# Minibinder variants against a Proteiniclasticum PurM-like protein

Target, a PurM-like N-terminal domain-containing protein from Proteiniclasticum: MKWRDLTLVDVHEDYLLAVSCDSAGGIGDKPHDVVRTSPFIVGYHTAKVALMELLCVYGEPILLSNTLSVEMEPSGAEMIRGIEFLLKEYDPRHSIALTGSTEENFRVSVTGLGVTIVGRIRKRYWPLKKTEAEDLAVMVGNAMYGEEVLTTEKEKSLTLHHVKSLRELPYVREVVPGGSKGMAHEIALVERASKIQLLPAEGMEPLLHRSCGPACALLVTLRKEHLKDLQETLNIPVHVLGVFC

Starting design, a 69-residue minibinder: MKKLKDLTAEERIKLASKIADKFEKLEEEGYENNDEKIKKLFQFFSIVSGFEFYDAGNQAIDIVEELLK

In silico complex, binder last:
Amino acid sequence: MKWRDLTLVDVHEDYLLAVSCDSAGGIGDKPHDVVRTSPFIVGYHTAKVALMELLCVYGEPILLSNTLSVEMEPSGAEMIRGIEFLLKEYDPRHSIALTGSTEENFRVSVTGLGVTIVGRIRKRYWPLKKTEAEDLAVMVGNAMYGEEVLTTEKEKSLTLHHVKSLRELPYVREVVPGGSKGMAHEIALVERASKIQLLPAEGMEPLLHRSCGPACALLVTLRKEHLKDLQETLNIPVHVLGVFC
Amino acid sequence: MKKLKDLTAEERIKLASKIADKFEKLEEEGYENNDEKIKKLFQFFSIVSGFEFYDAGNQAIDIVEELLK
């Protein structure tokens, strides 16, 4: 059974098994990588994307598999340190089982990796609540429109704990990670699932197509009367994108 | 005030590494005494290191450097 980017398997009376994954290629410190960054950063962000997809739908991670198309030392070890860094952000005392494999036969000139996370969703959350007409679409997280200066300690980015908090709010309907295709792509998923259309807030429509970056913002849907409580509970940027009709 | 958008990719990678190193030091000291600082370190690590597809924009480097002290 499929739910967007997740695969769900019915293997338990109380839980669905949920599988999320993400991959990165040509991003790292190898000679032919297109985007230059460290293996640590690649491991962190690849795991973050996979974990965010799971957390947004009440998923509880139980196992992470990393498949690293690089040598273990130094690149693979640094990628694993980056993955561990993300898991400690999720929960410093996590008990998530780790497994993986690396390329041991060849020195490679292009970075490649995959992260697969296996989790569970309690069957009482299934099927997920759908967005309805009159609901707001909001963006939670960093300003995807940002030339703004973050000049105070109160300016905060989205964390994995914010996602967990969102899933504890009973009035929150859908939580969808934003991606490189912008909020318009994520809104379209909601529109198709519920057969509704977003009426964008004034001035928002051209900005919905801008990239959200790697798991830096969420599309969240809720009734208008809960917006103030959401803003106060999260204490991070919340932007109204529009209303569904 | 120097902004993250003014840094080269290599400067951002070095800054992210300093944030991760600071977290490792605080981990050794224990989470309870440093909980709020640890949350900020994770928040800013994500911003600093996410530059390949996202304009890190206007985040003040001074805030990050204070967290690293």

The site combines a helical face with neighbouring loops. On the helices, target Phe40, Ile41, Tyr44 and Phe85 offer a hydrophobic surface, bordered by His45, Lys48, Arg81, Lys88 and Glu89. The binder lays two helices against this face, while the loop after its helix 2 reaches target Ile27, Val35 and Gly213.

All structures and effects on binding are computed estimates, not measurements. Each step is compared with the working design, the best variant up to that point.

1. In silico, the I13D variant's predicted affinity declines relative to the starting design. Binder Ile13, in helix 1, rests against target Thr37, and with aspartate there the binder has no reliable placement. A short, charged side chain probably makes a poor partner for the threonine's methyl group. Ile13 stays.

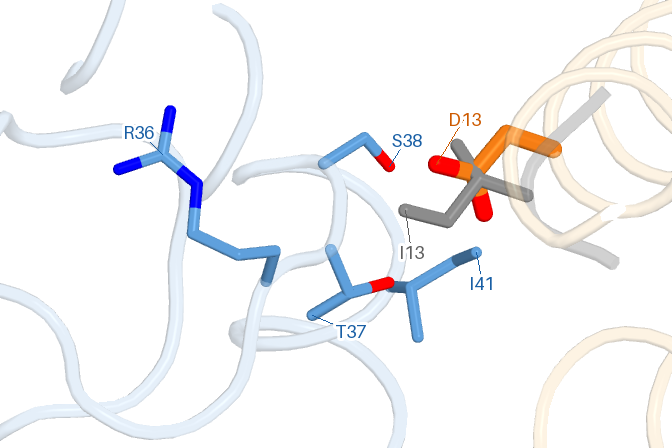
I13D beside target Arg36, Thr37, Ser38 and Ile41, with the old side chain in gray, the new one in orange and target residues in blue. Only one of the repeated predictions is pictured each time, with dashes for its possible hydrogen bonds; the text counts only contacts that most of the models share.

2. With F23R, predicted binding is essentially unaffected. Binder Phe23, in helix 1, lies against target Phe85 and Lys88. Arginine keeps both contacts but brings its positive charge near the lysine. The binder shifts: its Asn33 hydrogen-bonds to the Lys88 backbone, its Phe51 reaches target Ile27 and Ile41, and its Phe42 leaves Lys88. Gains and costs may cancel, and the substitution is not kept.

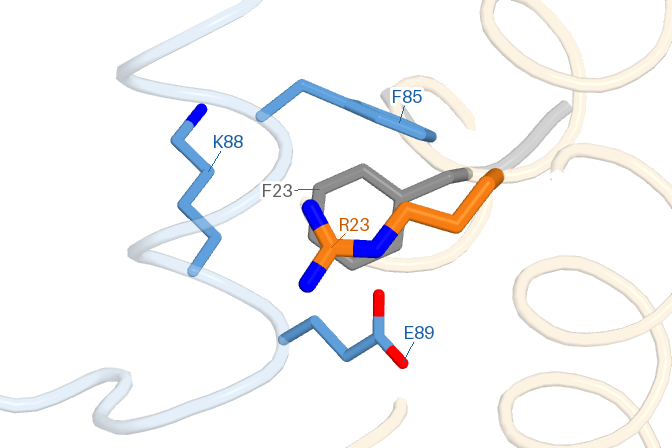
F23R with target Phe85, Lys88 and Glu89.

3. When S46V/A60T goes into the binder, modelled affinity falls. Binder Ser46, in helix 2, hydrogen-bonds to target Lys48, while loop residue Ala60 has no consistent partner. The variant cannot be docked with confidence. Valine's lack of a hydroxyl is a plausible cause, but neither substitution is tested alone. Both are dropped.

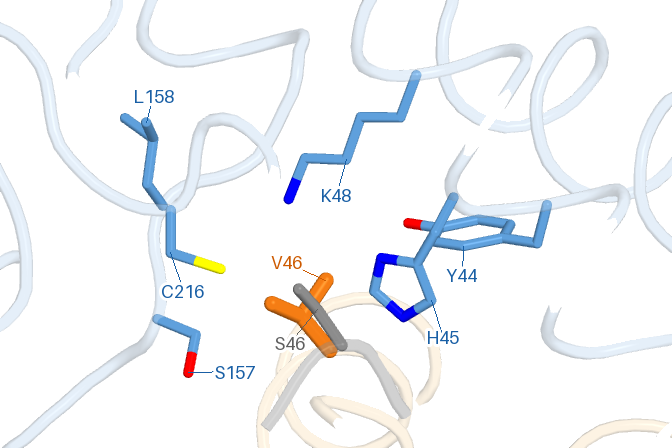
S46V among target Tyr44, His45, Lys48 and Ser157.

4. The F42V/F51L variant is predicted to bind far less tightly than the working design. Binder Phe42, in helix 2, spans target Phe85, Lys88 and Glu89, whereas loop residue Phe51 makes no lasting contact here. No dependable complex emerges for the variant. Valine may be too short to replace the ring at 42, although F51L could share the blame. Neither is kept.

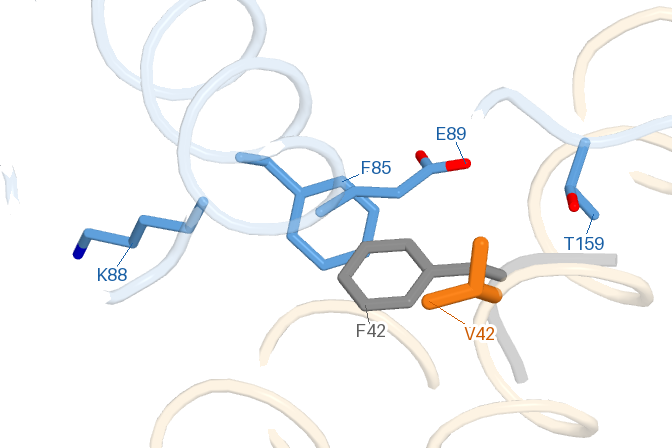
F42V with target Phe85, Lys88, Glu89 and Thr159.

5. The K39Q variant is expected to show stronger binding than the working design. Binder Lys39, in helix 2, has no stable partner, but glutamine lies against target His161 and hydrogen-bonds to it. As the binder shifts, its Asn33 bonds to His161 and to the backbone of target Lys88 and Glu89, while its Phe53 leaves target Ile27. This polar network may account for the gain. K39Q is carried forward.

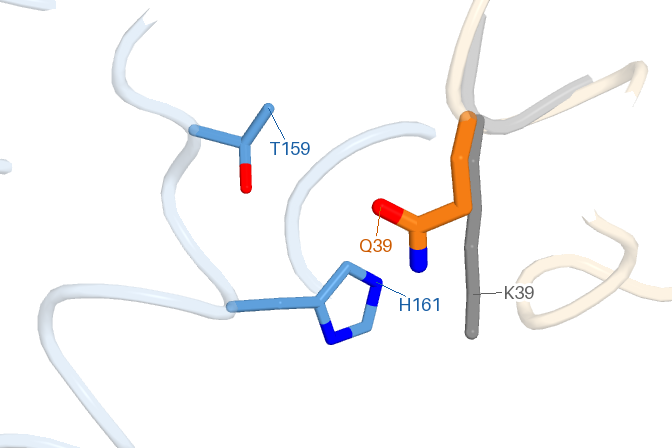
K39Q beside target Thr159 and His161.

6. The F23V variant's computed affinity improves over the working design. In helix 1, valine keeps the phenylalanine's contact with target Phe85 and gives up Lys88. The binder resettles, so that its Lys40 bonds to the backbone of target Glu153 and its Glu52 and Phe53 meet target Val35 and Ile27, respectively. Binder Phe51 loses target Ile27, Ile41 and His45. A smaller side chain may permit a better overall seating. F23V is carried forward.

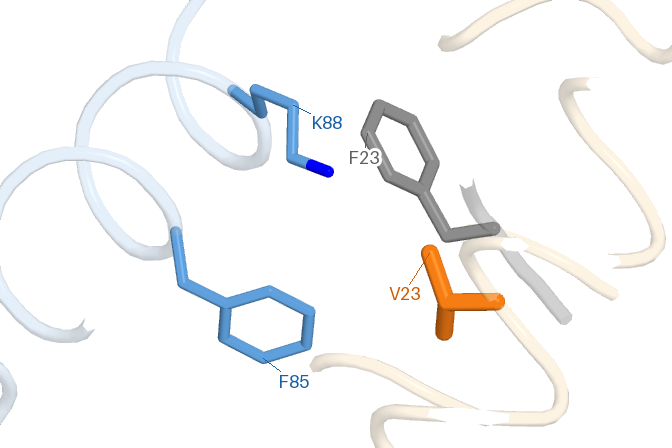
F23V beside target Phe85 and Lys88.

7. As for E52I, predicted binding is about the same. Binder Glu52, in the loop after helix 2, touches target Val35, and isoleucine touches both Val35 and Thr37. Binder Glu24 also gains a salt bridge to target Lys88. The added contacts bring no evident benefit, which suggests a tolerant position. Glu52 stays.

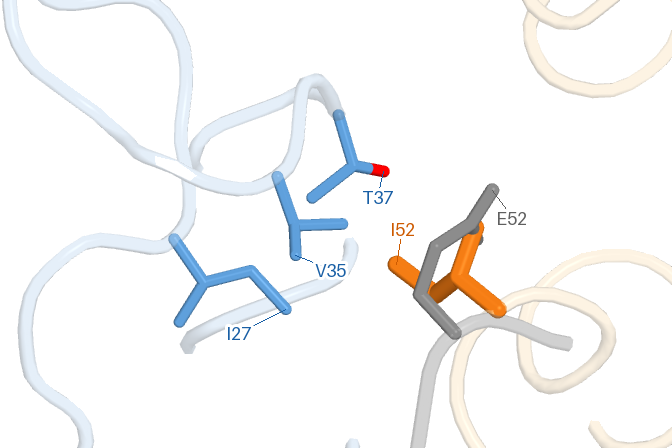
E52I with target Ile27, Val35 and Thr37.

8. When Q39K goes into the binder, predicted affinity holds. In the current working design, binder Gln39 rests on target Thr159, and the restored lysine only grazes target His161. Glutamine's advantage in step 5 may therefore depend on how the binder sits, which has since changed with F23V. Gln39 is retained.

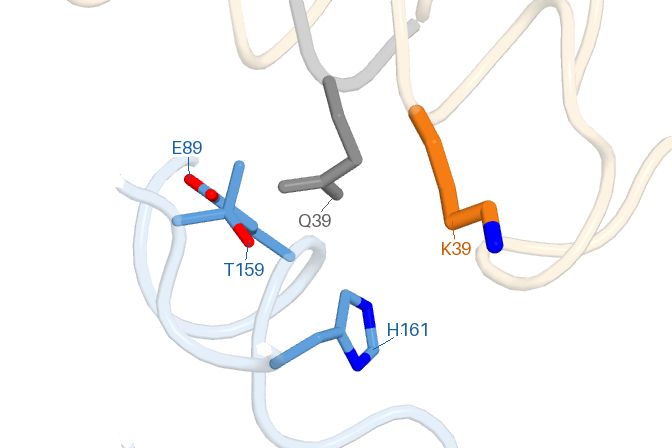
Q39K with target Glu89, Thr159 and His161.

9. Taken alone, S49W is predicted to make binding much weaker. Binder Ser49, in helix 2, fits against target Ile41 and hydrogen-bonds to His45. With tryptophan, no convincing bound arrangement is found. The indole probably needs more room than this spot offers, and the serine hydroxyl is lost too. Ser49 stays.

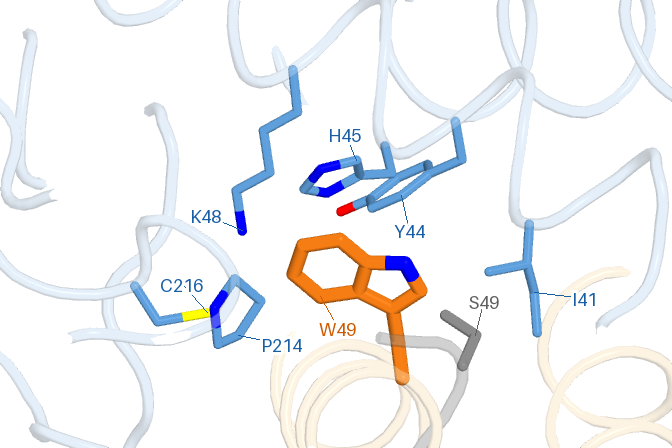
S49W among target Ile41, Tyr44, His45, Lys48 and Pro214.

10. The S49F variant is expected to show far weaker binding than the working design. Phenylalanine cannot reproduce the serine's hydrogen bond to target His45, and the binder's placement is again uncertain. Although target Ile41 is hydrophobic, both aromatic substitutions suggest that the space beside it suits a small residue. S49F is dropped.

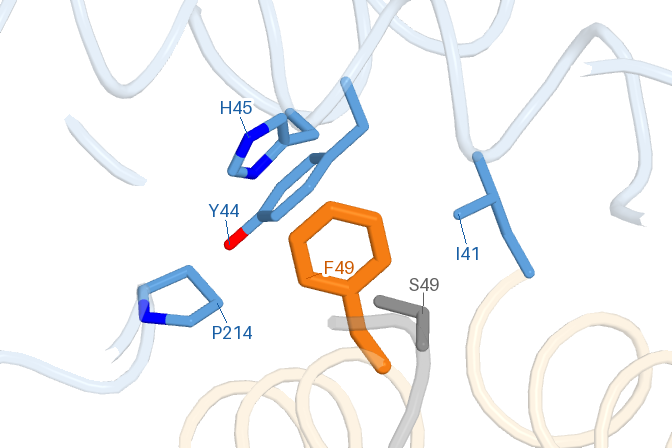
S49F among target Ile41, Tyr44, His45 and Pro214.

11. In silico, the F42I variant's predicted affinity declines. Binder Phe42 covers target Phe85, Lys88 and Glu89, but isoleucine reaches only Glu89. The binder moves, its Asn33 losing the bond to the Glu89 backbone and its Ser46 leaving target Tyr44. In line with step 4, a branched aliphatic side chain seems unable to cover the same surface as a ring. F42I is dropped.

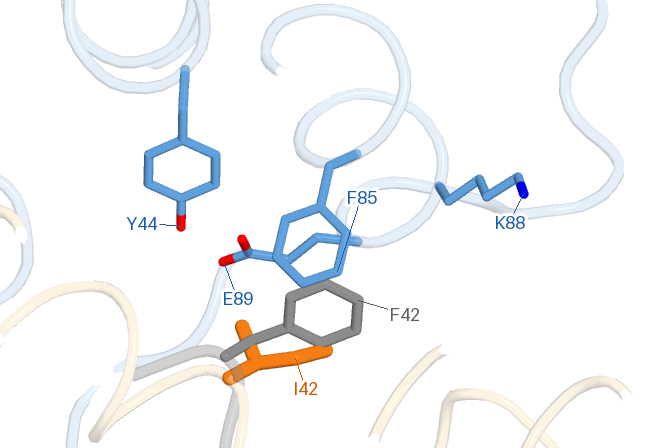
F42I with target Tyr44, Phe85, Lys88 and Glu89.

12. With Y54F, modelled binding is little changed. Binder loop residue Tyr54 lies along target Gly179, Ser180, Gly213 and Pro214, and phenylalanine keeps all but Gly179. The hydroxyl thus appears to contribute little. The working design remains as it is.

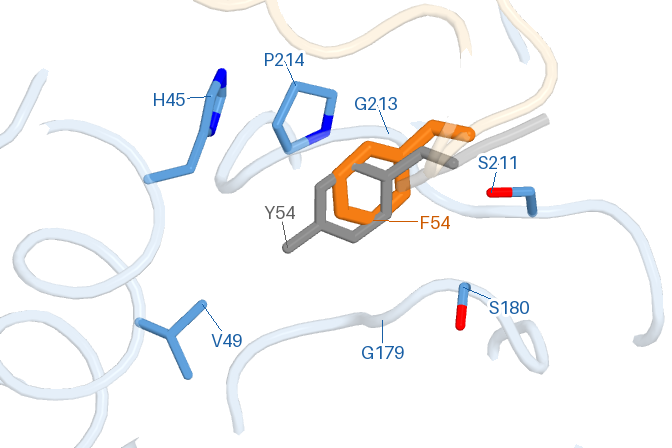
Y54F near target Gly179, Ser180, Gly213 and Pro214.

13. When A20D/N33Y goes into the binder, predicted affinity falls sharply. Binder Ala20, in helix 1, sits against target Phe40 and Phe85, and aspartate puts a charge against the same rings. In the binder's connecting loop, Tyr33 still touches target Pro92 but loses the asparagine's hydrogen bonds to His161 and the backbone of Lys88 and Glu89. The binder also shifts, exchanging contacts around its residues 51 to 53. Burying a charge and breaking those bonds could both be costly, and their effects cannot be separated here. Neither substitution is kept.

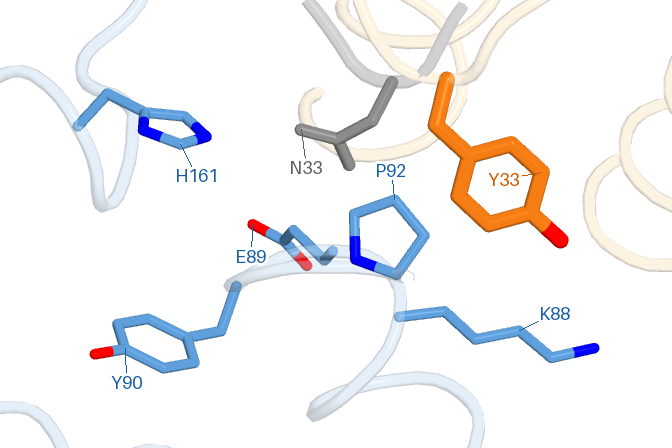
N33Y with target Lys88, Glu89, Tyr90, Pro92 and His161.

14. Taken alone, D55M is predicted to leave binding about as tight as before. Binder loop residue Asp55 makes a backbone hydrogen bond with target Ser211, whereas methionine finds no regular partner. That bond seems to be worth little, perhaps because water can replace it. Asp55 stays.

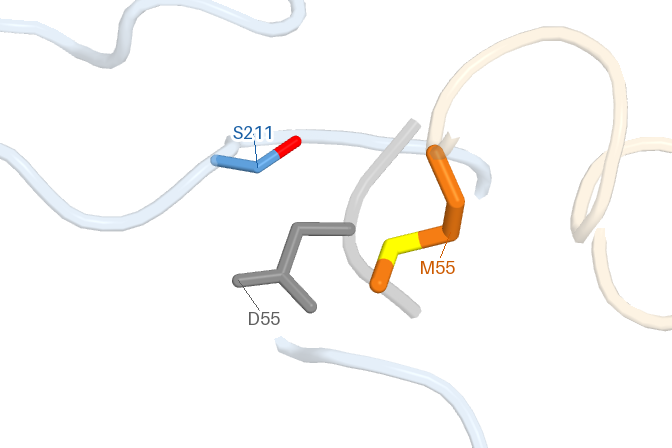
D55M beside target Ser211.

15. The A20V/Q39K variant is expected to show weaker binding than the working design. Binder Val20 touches target Phe40 and Phe85 as alanine does, while Lys39 loses the glutamine's contact with target Thr159. Binder Glu24 gains a salt bridge to target Arg81, but binder Asn33 and Lys40 lose their bonds to the backbone of target Glu89 and Glu153, respectively. Since Q39K alone is neutral in step 8, valine's extra bulk is the likelier cause, by itself or in combination. Both are dropped.

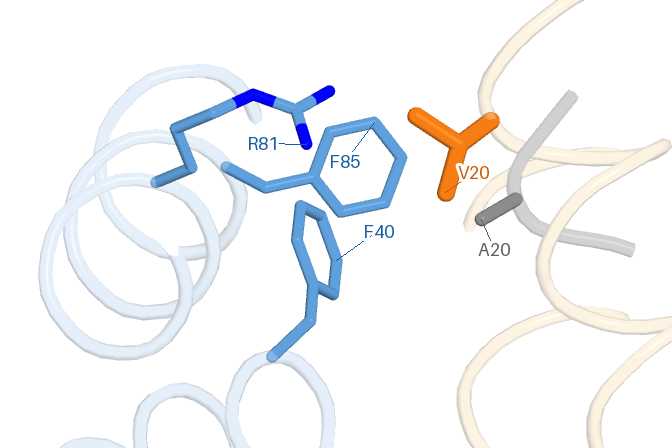
A20V with target Phe40, Arg81 and Phe85.

16. The F42Y/Y54E variant's computed affinity improves over the working design. Binder Tyr42 keeps the ring's contacts with target Phe85, Lys88 and Glu89, while Glu54 gives up the tyrosine's hold on the target loops around Ser180 and Gly213. The binder shifts, bringing its Ile47 onto target Ala215 and its Phe51 onto target Ile27 and Ile41. Its Lys40, Glu52 and Phe53 lose the contacts gained in step 6. The new hydrophobic packing may outweigh these losses, but neither substitution can be credited separately. Both are carried forward.

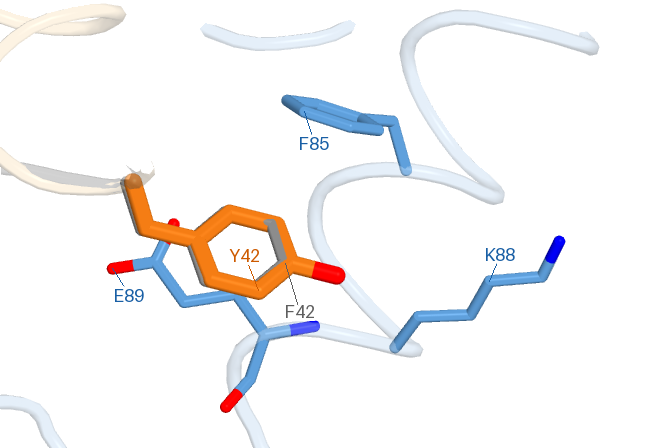
F42Y with target Phe85, Lys88 and Glu89.

The best design overall is F23V/K39Q/F42Y/Y54E, predicted to bind far better than the starting design: MKKLKDLTAEERIKLASKIADKVEKLEEEGYENNDEKIQKLYQFFSIVSGFEFEDAGNQAIDIVEELLK

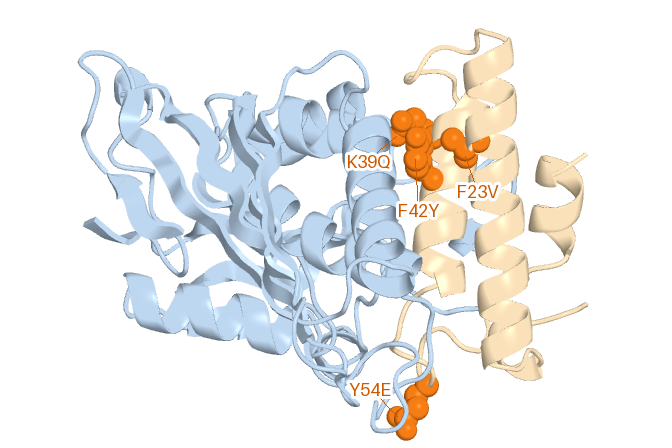
The whole final complex, with the target in pale blue, the binder in pale orange and the side chains that differ from the start as orange spheres.

The predictions favor a binder that covers the target's hydrophobic helical face with side chains of well-matched size. Binder position 42 does best with an aromatic ring across target Phe85, Lys88 and Glu89. Binder Phe45, never varied, lies on target Phe40, Tyr44 and Phe85. In helix 1, the favored residues are a hydrophobic isoleucine at 13, a small alanine at 20 and a compact valine at 23.

Around this core, the predictions favor neutral polar side chains: binder Ser46 for target Lys48, binder Ser49 for target His45, and binder Asn33 for target His161 and the nearby backbone. The evidence at 20, 33 and 46 comes only from paired substitutions, and glutamine's benefit at 39 depends on context. Binder loop positions 52, 54 and 55 appear tolerant. The changes to avoid are a large ring at 49, a branched aliphatic residue at 42, aspartate at 13 and, probably, charge or added bulk at 20.